Engineer: The target is small ribosomal subunit protein uS8 from Buchnera aphidicola subsp. Cinara cedri: MSMQDPIADMITCIRNGQFSNKIFVIVPFSRLKENIVKVLKFEGYIINYKIKKNNNKVLKIFLKYFNGKSVIENIKRISRPSLRRYCNKRNLPIVMNNLGIAIISTSRGVMTDRIAREKGLGGEIICYVD

The starting binder is an antibody Fv: VH: QVQLVQSGAELKKPGSSVKVSCKASGYTFTDDEMNWVKQAPGQGLEWIGRIIPLYGNTHYNQDFKDKATLTVDKSTNTAYMELSSLRSEDTAVYYCARLTMTDIMDWGQGTLVTVSS VL: DIQMTQSPSTLSASVGDRVTITCKASENVYDSLSWYQQKPGKAPKLLIYGADKLDTGVPSRFSGSGSGTDFTLTISSLQPDDFATYYCGQDWDQDITFGQGTKVEVK

Modelled complex:
Amino acid sequence: MSMQDPIADMITCIRNGQFSNKIFVIVPFSRLKENIVKVLKFEGYIINYKIKKNNNKVLKIFLKYFNGKSVIENIKRISRPSLRRYCNKRNLPIVMNNLGIAIISTSRGVMTDRIAREKGLGGEIICYVD
Amino acid sequence: QVQLVQSGAELKKPGSSVKVSCKASGYTFTDDEMNWVKQAPGQGLEWIGRIIPLYGNTHYNQDFKDKATLTVDKSTNTAYMELSSLRSEDTAVYYCARLTMTDIMDWGQGTLVTVSS
Amino acid sequence: DIQMTQSPSTLSASVGDRVTITCKASENVYDSLSWYQQKPGKAPKLLIYGADKLDTGVPSRFSGSGSGTDFTLTISSLQPDDFATYYCGQDWDQDITFGQGTKVEVK
């Protein structure tokens, strides 16, 4: 039985949309996905997002480009349902010599490695973005 | 309170150009997109294009891509629309309109551009 | 482009009437549908966003419904201030498009 990974699906959708120079991509809504894209927006990796509905909720994610290139250079799923990846506050990852971010799911919400470090929190490593 | 204050009415000759300004206040200018809309006399609303002020990215209605040029000045929180090679059918009221991520749209008061010989 | 078709184009009504204006999109726009009111010489004013949400300060006699392709603006009891032209607009696609407008005028 294959294991579903809706977060990996969203990440793939973002990557493919950027490759095709799309203005936006659409993914099925979940609170975890919304919390991830909030971090992406705050860190300047996407322009914005919107929550829309027609029977079911979707998340509309507006992709960001600079000088014809996507602002997100790489986005990698780290923790997967088949193999979860965790860190503690002392072991928070550093992505691309602090030029990128790690998105961490902590007991106090989804945040960057930098914010998790400030708050003294560890958690599940969702993805790396650079 | 959001305000979009546009420049005053313009009377132009065919073949010339005009630059309409839209000064924004009451929100963070770089958070939301700025749209421009044409309303010819007695007609409905026609979307011209939008600009994302943070980076200056634009997208135009195909009918206006050779007519309109959208720019912003982030230091003054002002959006601009320049119309080139003016013709009589460009006579219209032009609106700037802010569109938020929650789909709220705030409109400027409009700028009448009249093109006559 | 997503085409927006309003009906009717013109509607004659009296104060107190229930007024219904429809807007049909050529493709699914989810709930990315707004309604605007415009009086002569004035800018359009947002009434309804997200298909069914009232903007701040809009009287509760206005309501919106629908999703996908079929949308309705209802004025439950028309007031003198409500004689105006109404537009629907979608912002789901790359291009924003508007309906052709519905003029609500005194009977």

How does it sit on the target?

Analyst: It has no reliably predicted position. Every structure and binding verdict here comes from computation, not experiment. Numbering runs sequentially along each chain rather than by an antibody scheme, and each candidate is compared with the parent, the best design so far.

Engineer: What do light N28->Y and D31->Q do in CDR-L1?

Analyst: The modelled interaction gets weaker. The replacements add a ring and remove a negative charge, but neither design docks convincingly, so contacts cannot explain the result.

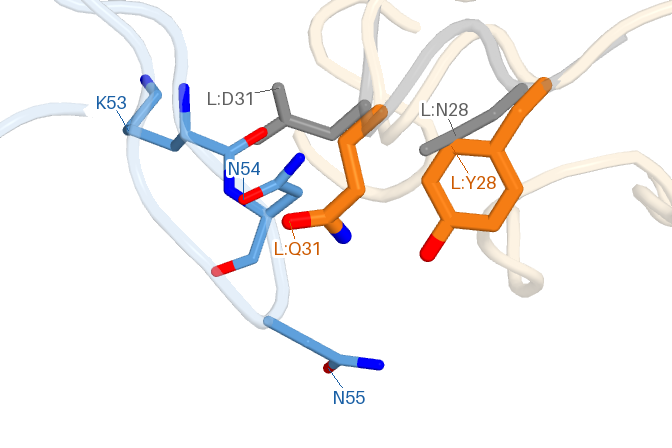
Light N28->Y and D31->Q near target K53, N54 and N55, with the old binder overlaid on the new pose, old side chains gray, new ones orange and target residues blue. Throughout, dashed lines are the polar contacts of just the one model drawn; a bond that most other predictions lack is treated as absent in the text.

Engineer: What about heavy D31->Y in CDR-H1 and L54->V in CDR-H2, with light Y30->W in CDR-L1 and D91->W in CDR-L3?

Analyst: That set is expected to reduce affinity. It trades acids for aromatic bulk, but the placement stays uncertain and no single replacement can be blamed.

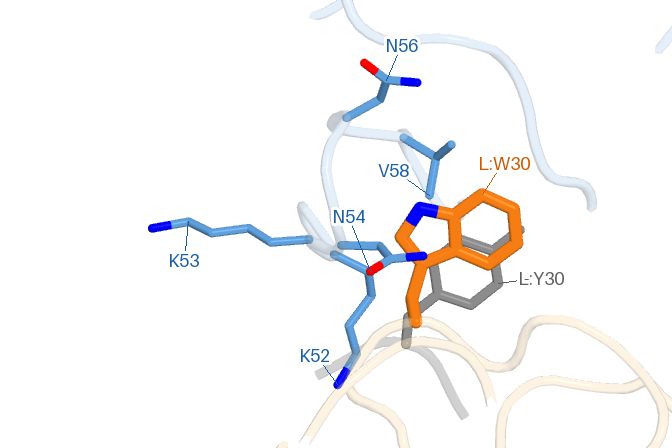
Light Y30->W beside target K52, K53, N54, N56 and V58.

Engineer: And light D31->I with S32->D?

Analyst: The modelled interaction weakens. The negative charge moves one place along CDR-L1, again with no dependable pose to interpret. The starting design remains the parent.

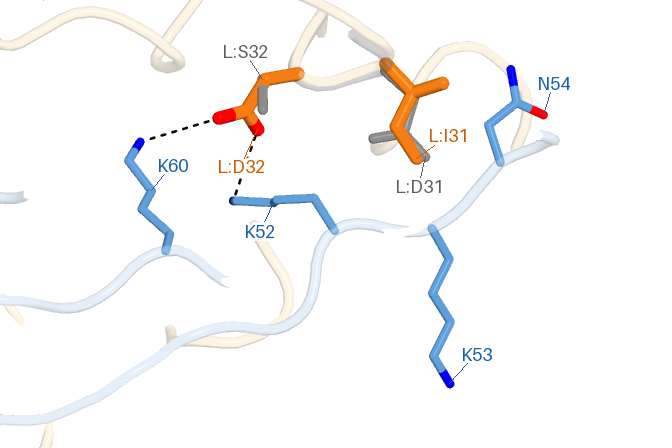
Light D31->I and S32->D near target K52, K53, N54 and K60, with the old binder overlaid on the new pose.

Engineer: How does light Y30->W fare alone?

Analyst: It is expected to enhance affinity, and this candidate becomes the parent. A credible pose emerges, with light W30 against target K52, K53, N54 and V58. The broad ring plausibly suits the valine and the lysines' hydrocarbon stems, though there are no earlier tyrosine contacts to compare.

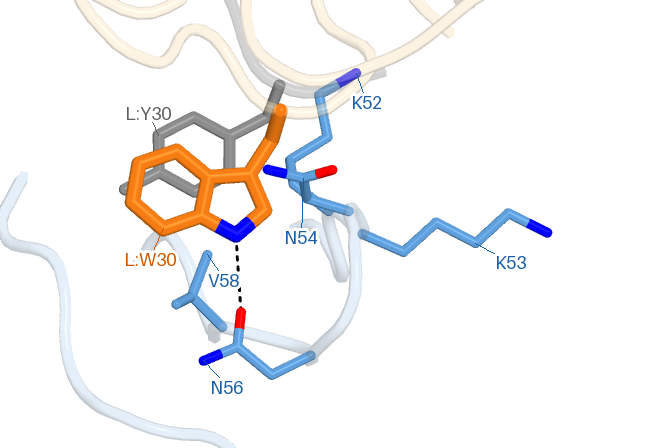
Light Y30->W with target K52, K53, N54, N56 and V58.

Engineer: What happens with heavy N57->L in CDR-H2 and M101->F in CDR-H3?

Analyst: The modelled interaction gets much stronger, and both carry forward. Heavy M101 lies against target N48, K50 and F62; phenylalanine keeps those and reaches I47. Heavy N57 grazes target Y65, whereas leucine has no consistent partner. Light Q94 also gains contact with target I23. A rigid ring fitting these strand residues is the likely reason, but the replacements are not separated.

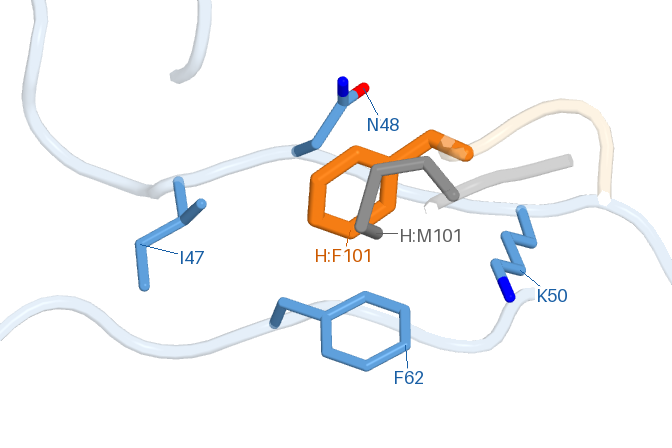
Heavy M101->F among target I47, N48, K50 and F62.

Engineer: Suppose heavy F101->I comes with light W30->Y, D31->A and S32->K.

Analyst: That is expected to reduce affinity greatly, and the pose becomes unreliable. In the parent, light D31 forms a salt bridge with target K52, and light S32 hydrogen-bonds to the same lysine. Removing the acid and adding a positive charge could repel it, although the changes to the aromatic residues may also matter.

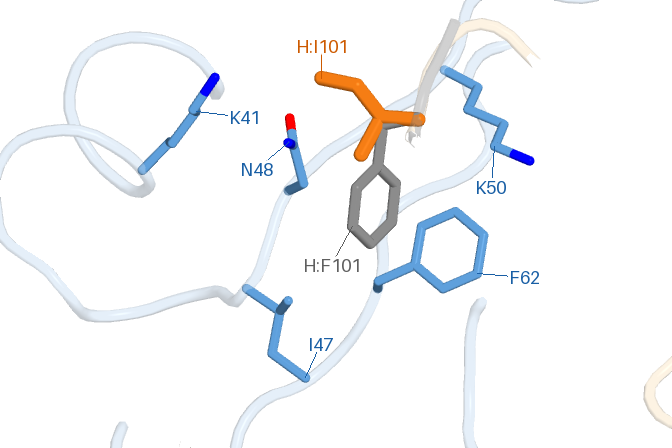
Heavy F101->I near target I47, N48, K50 and F62, with the candidate overlaid on the parent's pose.

Engineer: And light D31->R by itself?

Analyst: The modelled interaction becomes far weaker. Besides its salt bridge, the aspartate rests against target K52 and K53 and hydrogen-bonds to the K53 backbone. With arginine, no trustworthy pose remains. This isolated replacement suggests that positive charge is a poor match beside these lysines.

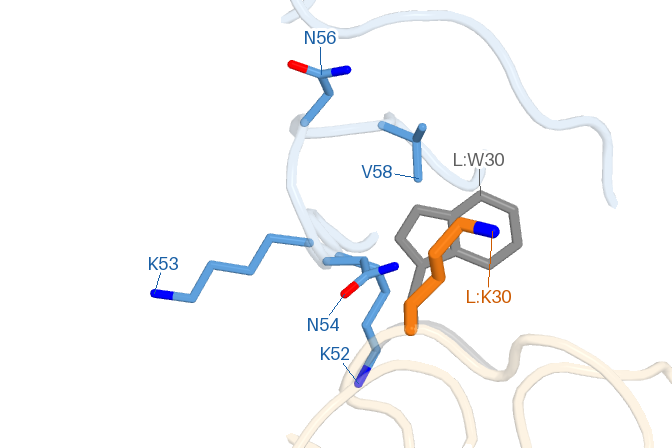
Light D31->R beside target K52, K53 and N54.

Engineer: What about light W30->K with Q94->S in CDR-L3?

Analyst: That pair is expected to reduce affinity sharply. Light K30 only brushes target K52, K53 and N54, and loses the tryptophan's contact with V58. Light Q94 packs against target I23, while serine merely skims I23 and F24. Packing also disappears between light D31 and target K52, and between light framework S67 and target N54. Lost surface and charge repulsion may both contribute.

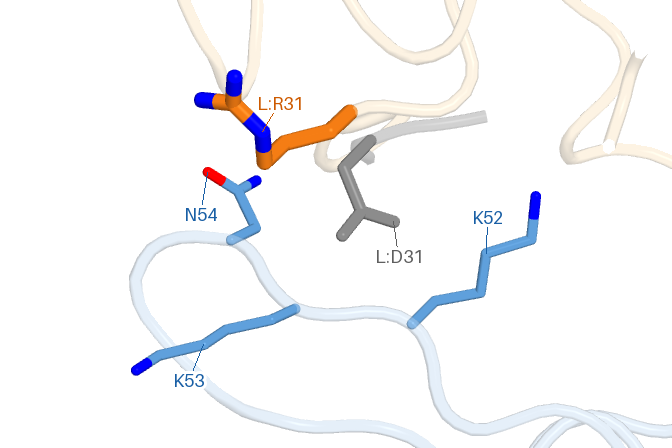
Light W30->K beside target K52, K53, N54, N56 and V58.

Engineer: How do heavy Y55->F in CDR-H2 and light W92->F in CDR-L3 compare with the parent?

Analyst: The modelled interaction strengthens, making this the new parent. Without the hydroxyl, heavy F55 gives up a hydrogen bond to target K64, but still lies against I47 and K64 and adds Y65. Light F92 retains target I26, K52 and V58 and its backbone hydrogen bond to K60, losing the packing there. Heavy R50 and I52 now meet target I23 as light Q94 leaves it, and heavy L57 reaches target N21. The smaller side chains may together let the loops settle differently.

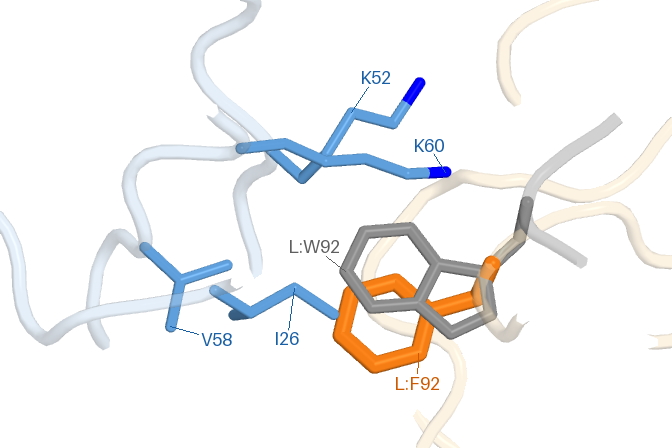
Light W92->F among target I26, K52, V58 and K60.

Engineer: What follows from heavy R50->T in CDR-H2 with light W30->Y?

Analyst: Predicted affinity is about the same, so the parent stays. Heavy T50 contacts target I23 as arginine does. Light Y30 covers the same patch as tryptophan, exchanging hydrogen bonds to target N56 for packing against it. Either ring appears acceptable in this setting.

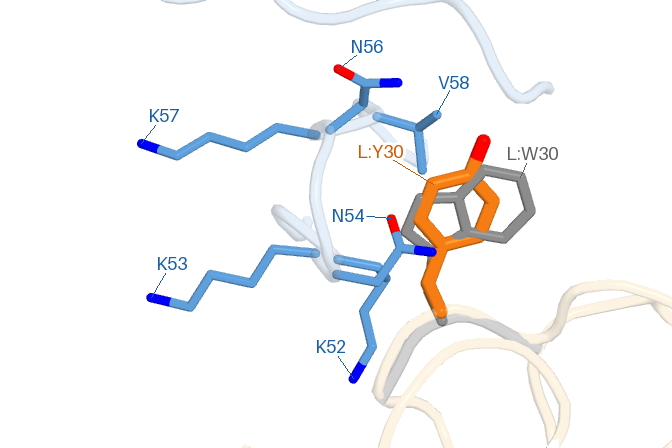
Light W30->Y beside target K52, K53, N54, N56 and V58.

Engineer: And heavy R50->T alone?

Analyst: The modelled interaction is essentially unchanged, and the replacement is not kept. Both side chains touch target I23, suggesting that this contact needs neither arginine's length nor its charge.

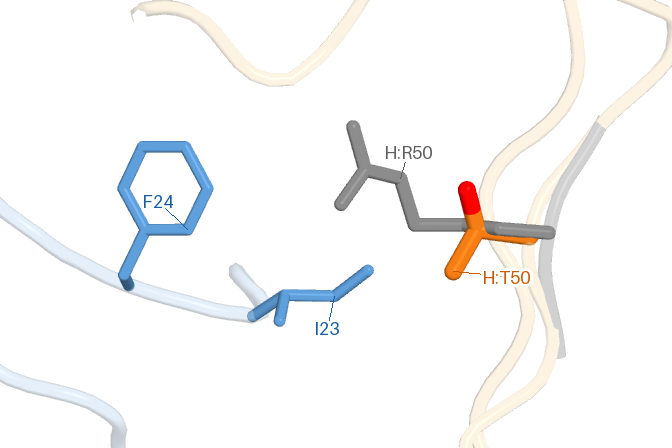
Heavy R50->T near target I23 and F24.

Engineer: What do light D91->W and D93->M do in CDR-L3?

Analyst: They are expected to reduce affinity substantially. Light 91 keeps its backbone hydrogen bond to target K60, and light 93 stays marginal, grazing target I26 as well as F24. Farther away, light W30 and Q94 gain contacts, but heavy F101 loses target I47, and light D31 loses packing and a hydrogen bond to target K53. Added bulk may shift the fit, or the lost negative charge may matter; the local contacts do not settle it.

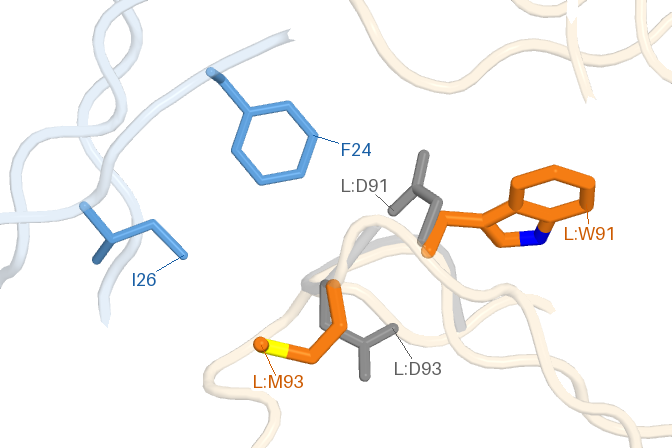
Light D91->W and D93->M near target F24 and I26.

Engineer: Consider heavy L57->Q and F101->M with light W30->Y and Q94->E.

Analyst: The modelled interaction gets much weaker. Heavy M101 holds only target N48, giving up I47, K50 and F62. Heavy L57 sits against target N21, I23 and Y65, while glutamine makes only glancing contacts. Light E94 touches target I23 and F24 but lacks glutamine's hydrogen bond to the F24 backbone, and light Y30 lacks the bonds to target N56. Thinner heavy-chain packing is a plausible cause, though not an isolated one.

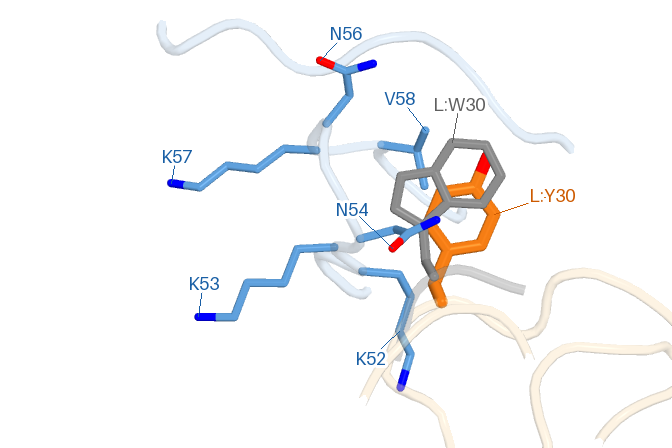
Light W30->Y with target K52, K53, N54, N56 and V58.

Engineer: What about heavy R50->T and, in CDR-H3, I104->T, together with light W30->Y and S32->G?

Analyst: This candidate is expected to enhance affinity and takes over as parent. Heavy T50 keeps target I23, and light Y30 packs against target N56 instead of hydrogen-bonding to it. Light G32 loses serine's hydrogen bond to target K52, and neither residue at heavy 104 steadily touches the target.

Elsewhere, heavy F101 exchanges target I47 for Y49 and gains a backbone hydrogen bond to K50. Light F92 gains packing with target K60, while light S67 loses a hydrogen bond to target N54. Since heavy R50->T and light W30->Y are neutral as a pair, the other replacements may help the loops reseat, but neither can be credited alone.

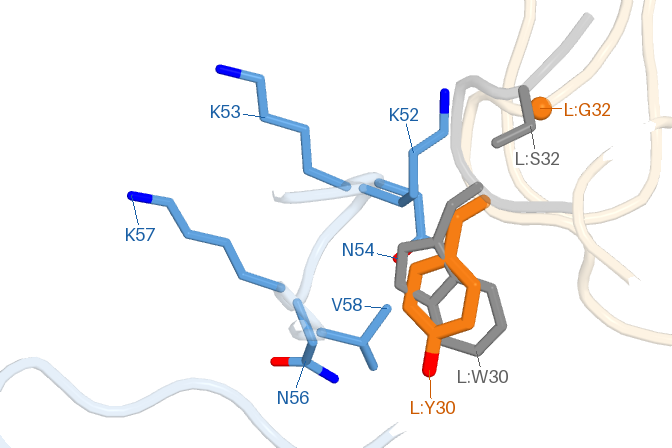
Light W30->Y and S32->G near target K52, K53, N54, N56 and V58.

Engineer: And heavy I52->T, F101->V and D103->V with light Q94->K?

Analyst: The modelled interaction is far weaker, with no reliable placement, so the parent stands. The candidate removes the heavy F101 ring and the salt bridges from heavy D103 to target K50 and K52. It also alters heavy I52 and light Q94, both partners of target I23, and adds positive charge near target K22. Any of these could contribute.

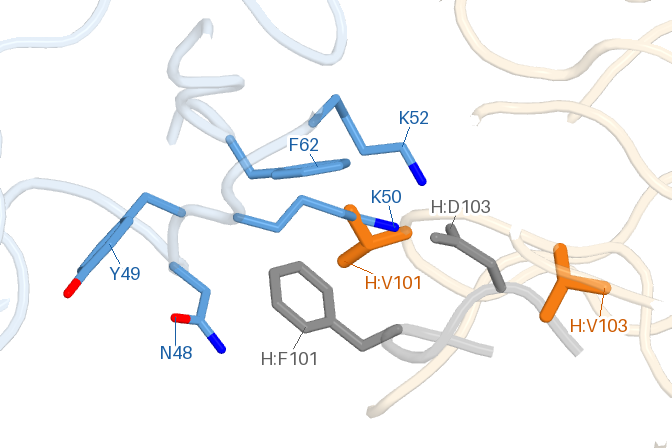
Heavy F101->V and D103->V near target N48, Y49, K50, K52 and F62, with the candidate overlaid on the parent's pose.

Engineer: Which design comes out best overall?

Analyst: The current parent, which has a confident pose and a far stronger modelled interaction than the start: VH: QVQLVQSGAELKKPGSSVKVSCKASGYTFTDDEMNWVKQAPGQGLEWIGTIIPLFGLTHYNQDFKDKATLTVDKSTNTAYMELSSLRSEDTAVYYCARLTFTDTMDWGQGTLVTVSS VL: DIQMTQSPSTLSASVGDRVTITCKASENVYDGLSWYQQKPGKAPKLLIYGADKLDTGVPSRFSGSGSGTDFTLTISSLQPDDFATYYCGQDFDQDITFGQGTKVEVK

It carries heavy R50->T, Y55->F, N57->L, M101->F and I104->T, plus light S32->G and W92->F. Light 30 is back to its original tyrosine.

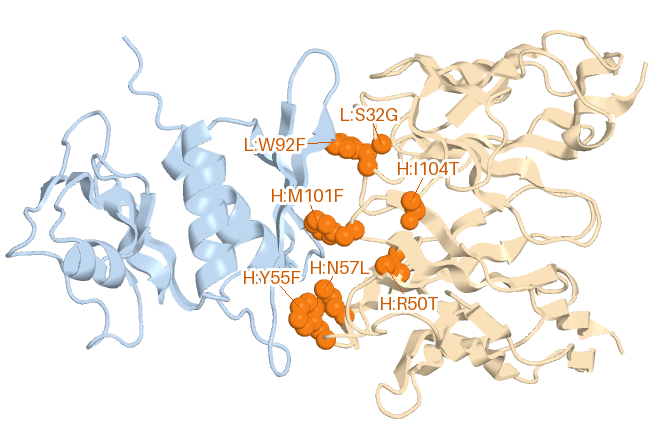
The final complex, with the target pale blue, the binder pale orange and side chains that differ from the start as orange spheres.

Engineer: So what does this target want from a binder?

Analyst: The predictions favor aromatic rings across its lysine-rich strands, with acids nearby. That means phenylalanine at heavy 101 against target N48, Y49, K50 and F62, phenylalanine at light 92 against target I26, K52, V58 and K60, and tyrosine or tryptophan at light 30. Aspartates at light 31 and heavy 103 pair with target K52, the latter also with K50; the evidence is most direct for light 31.

Along the target's loops, the favored design places hydrophobic heavy I52, F55 and L57 around target I23 and Y65, while light Q94 hydrogen-bonds to the backbone of target I23 and F24. The predictions disfavor positive charge at light 30 to 32, losing the ring at heavy 101 or light 30, and swapping the CDR-L3 acids for bulky hydrophobic residues, though most of those warnings rest on combined replacements.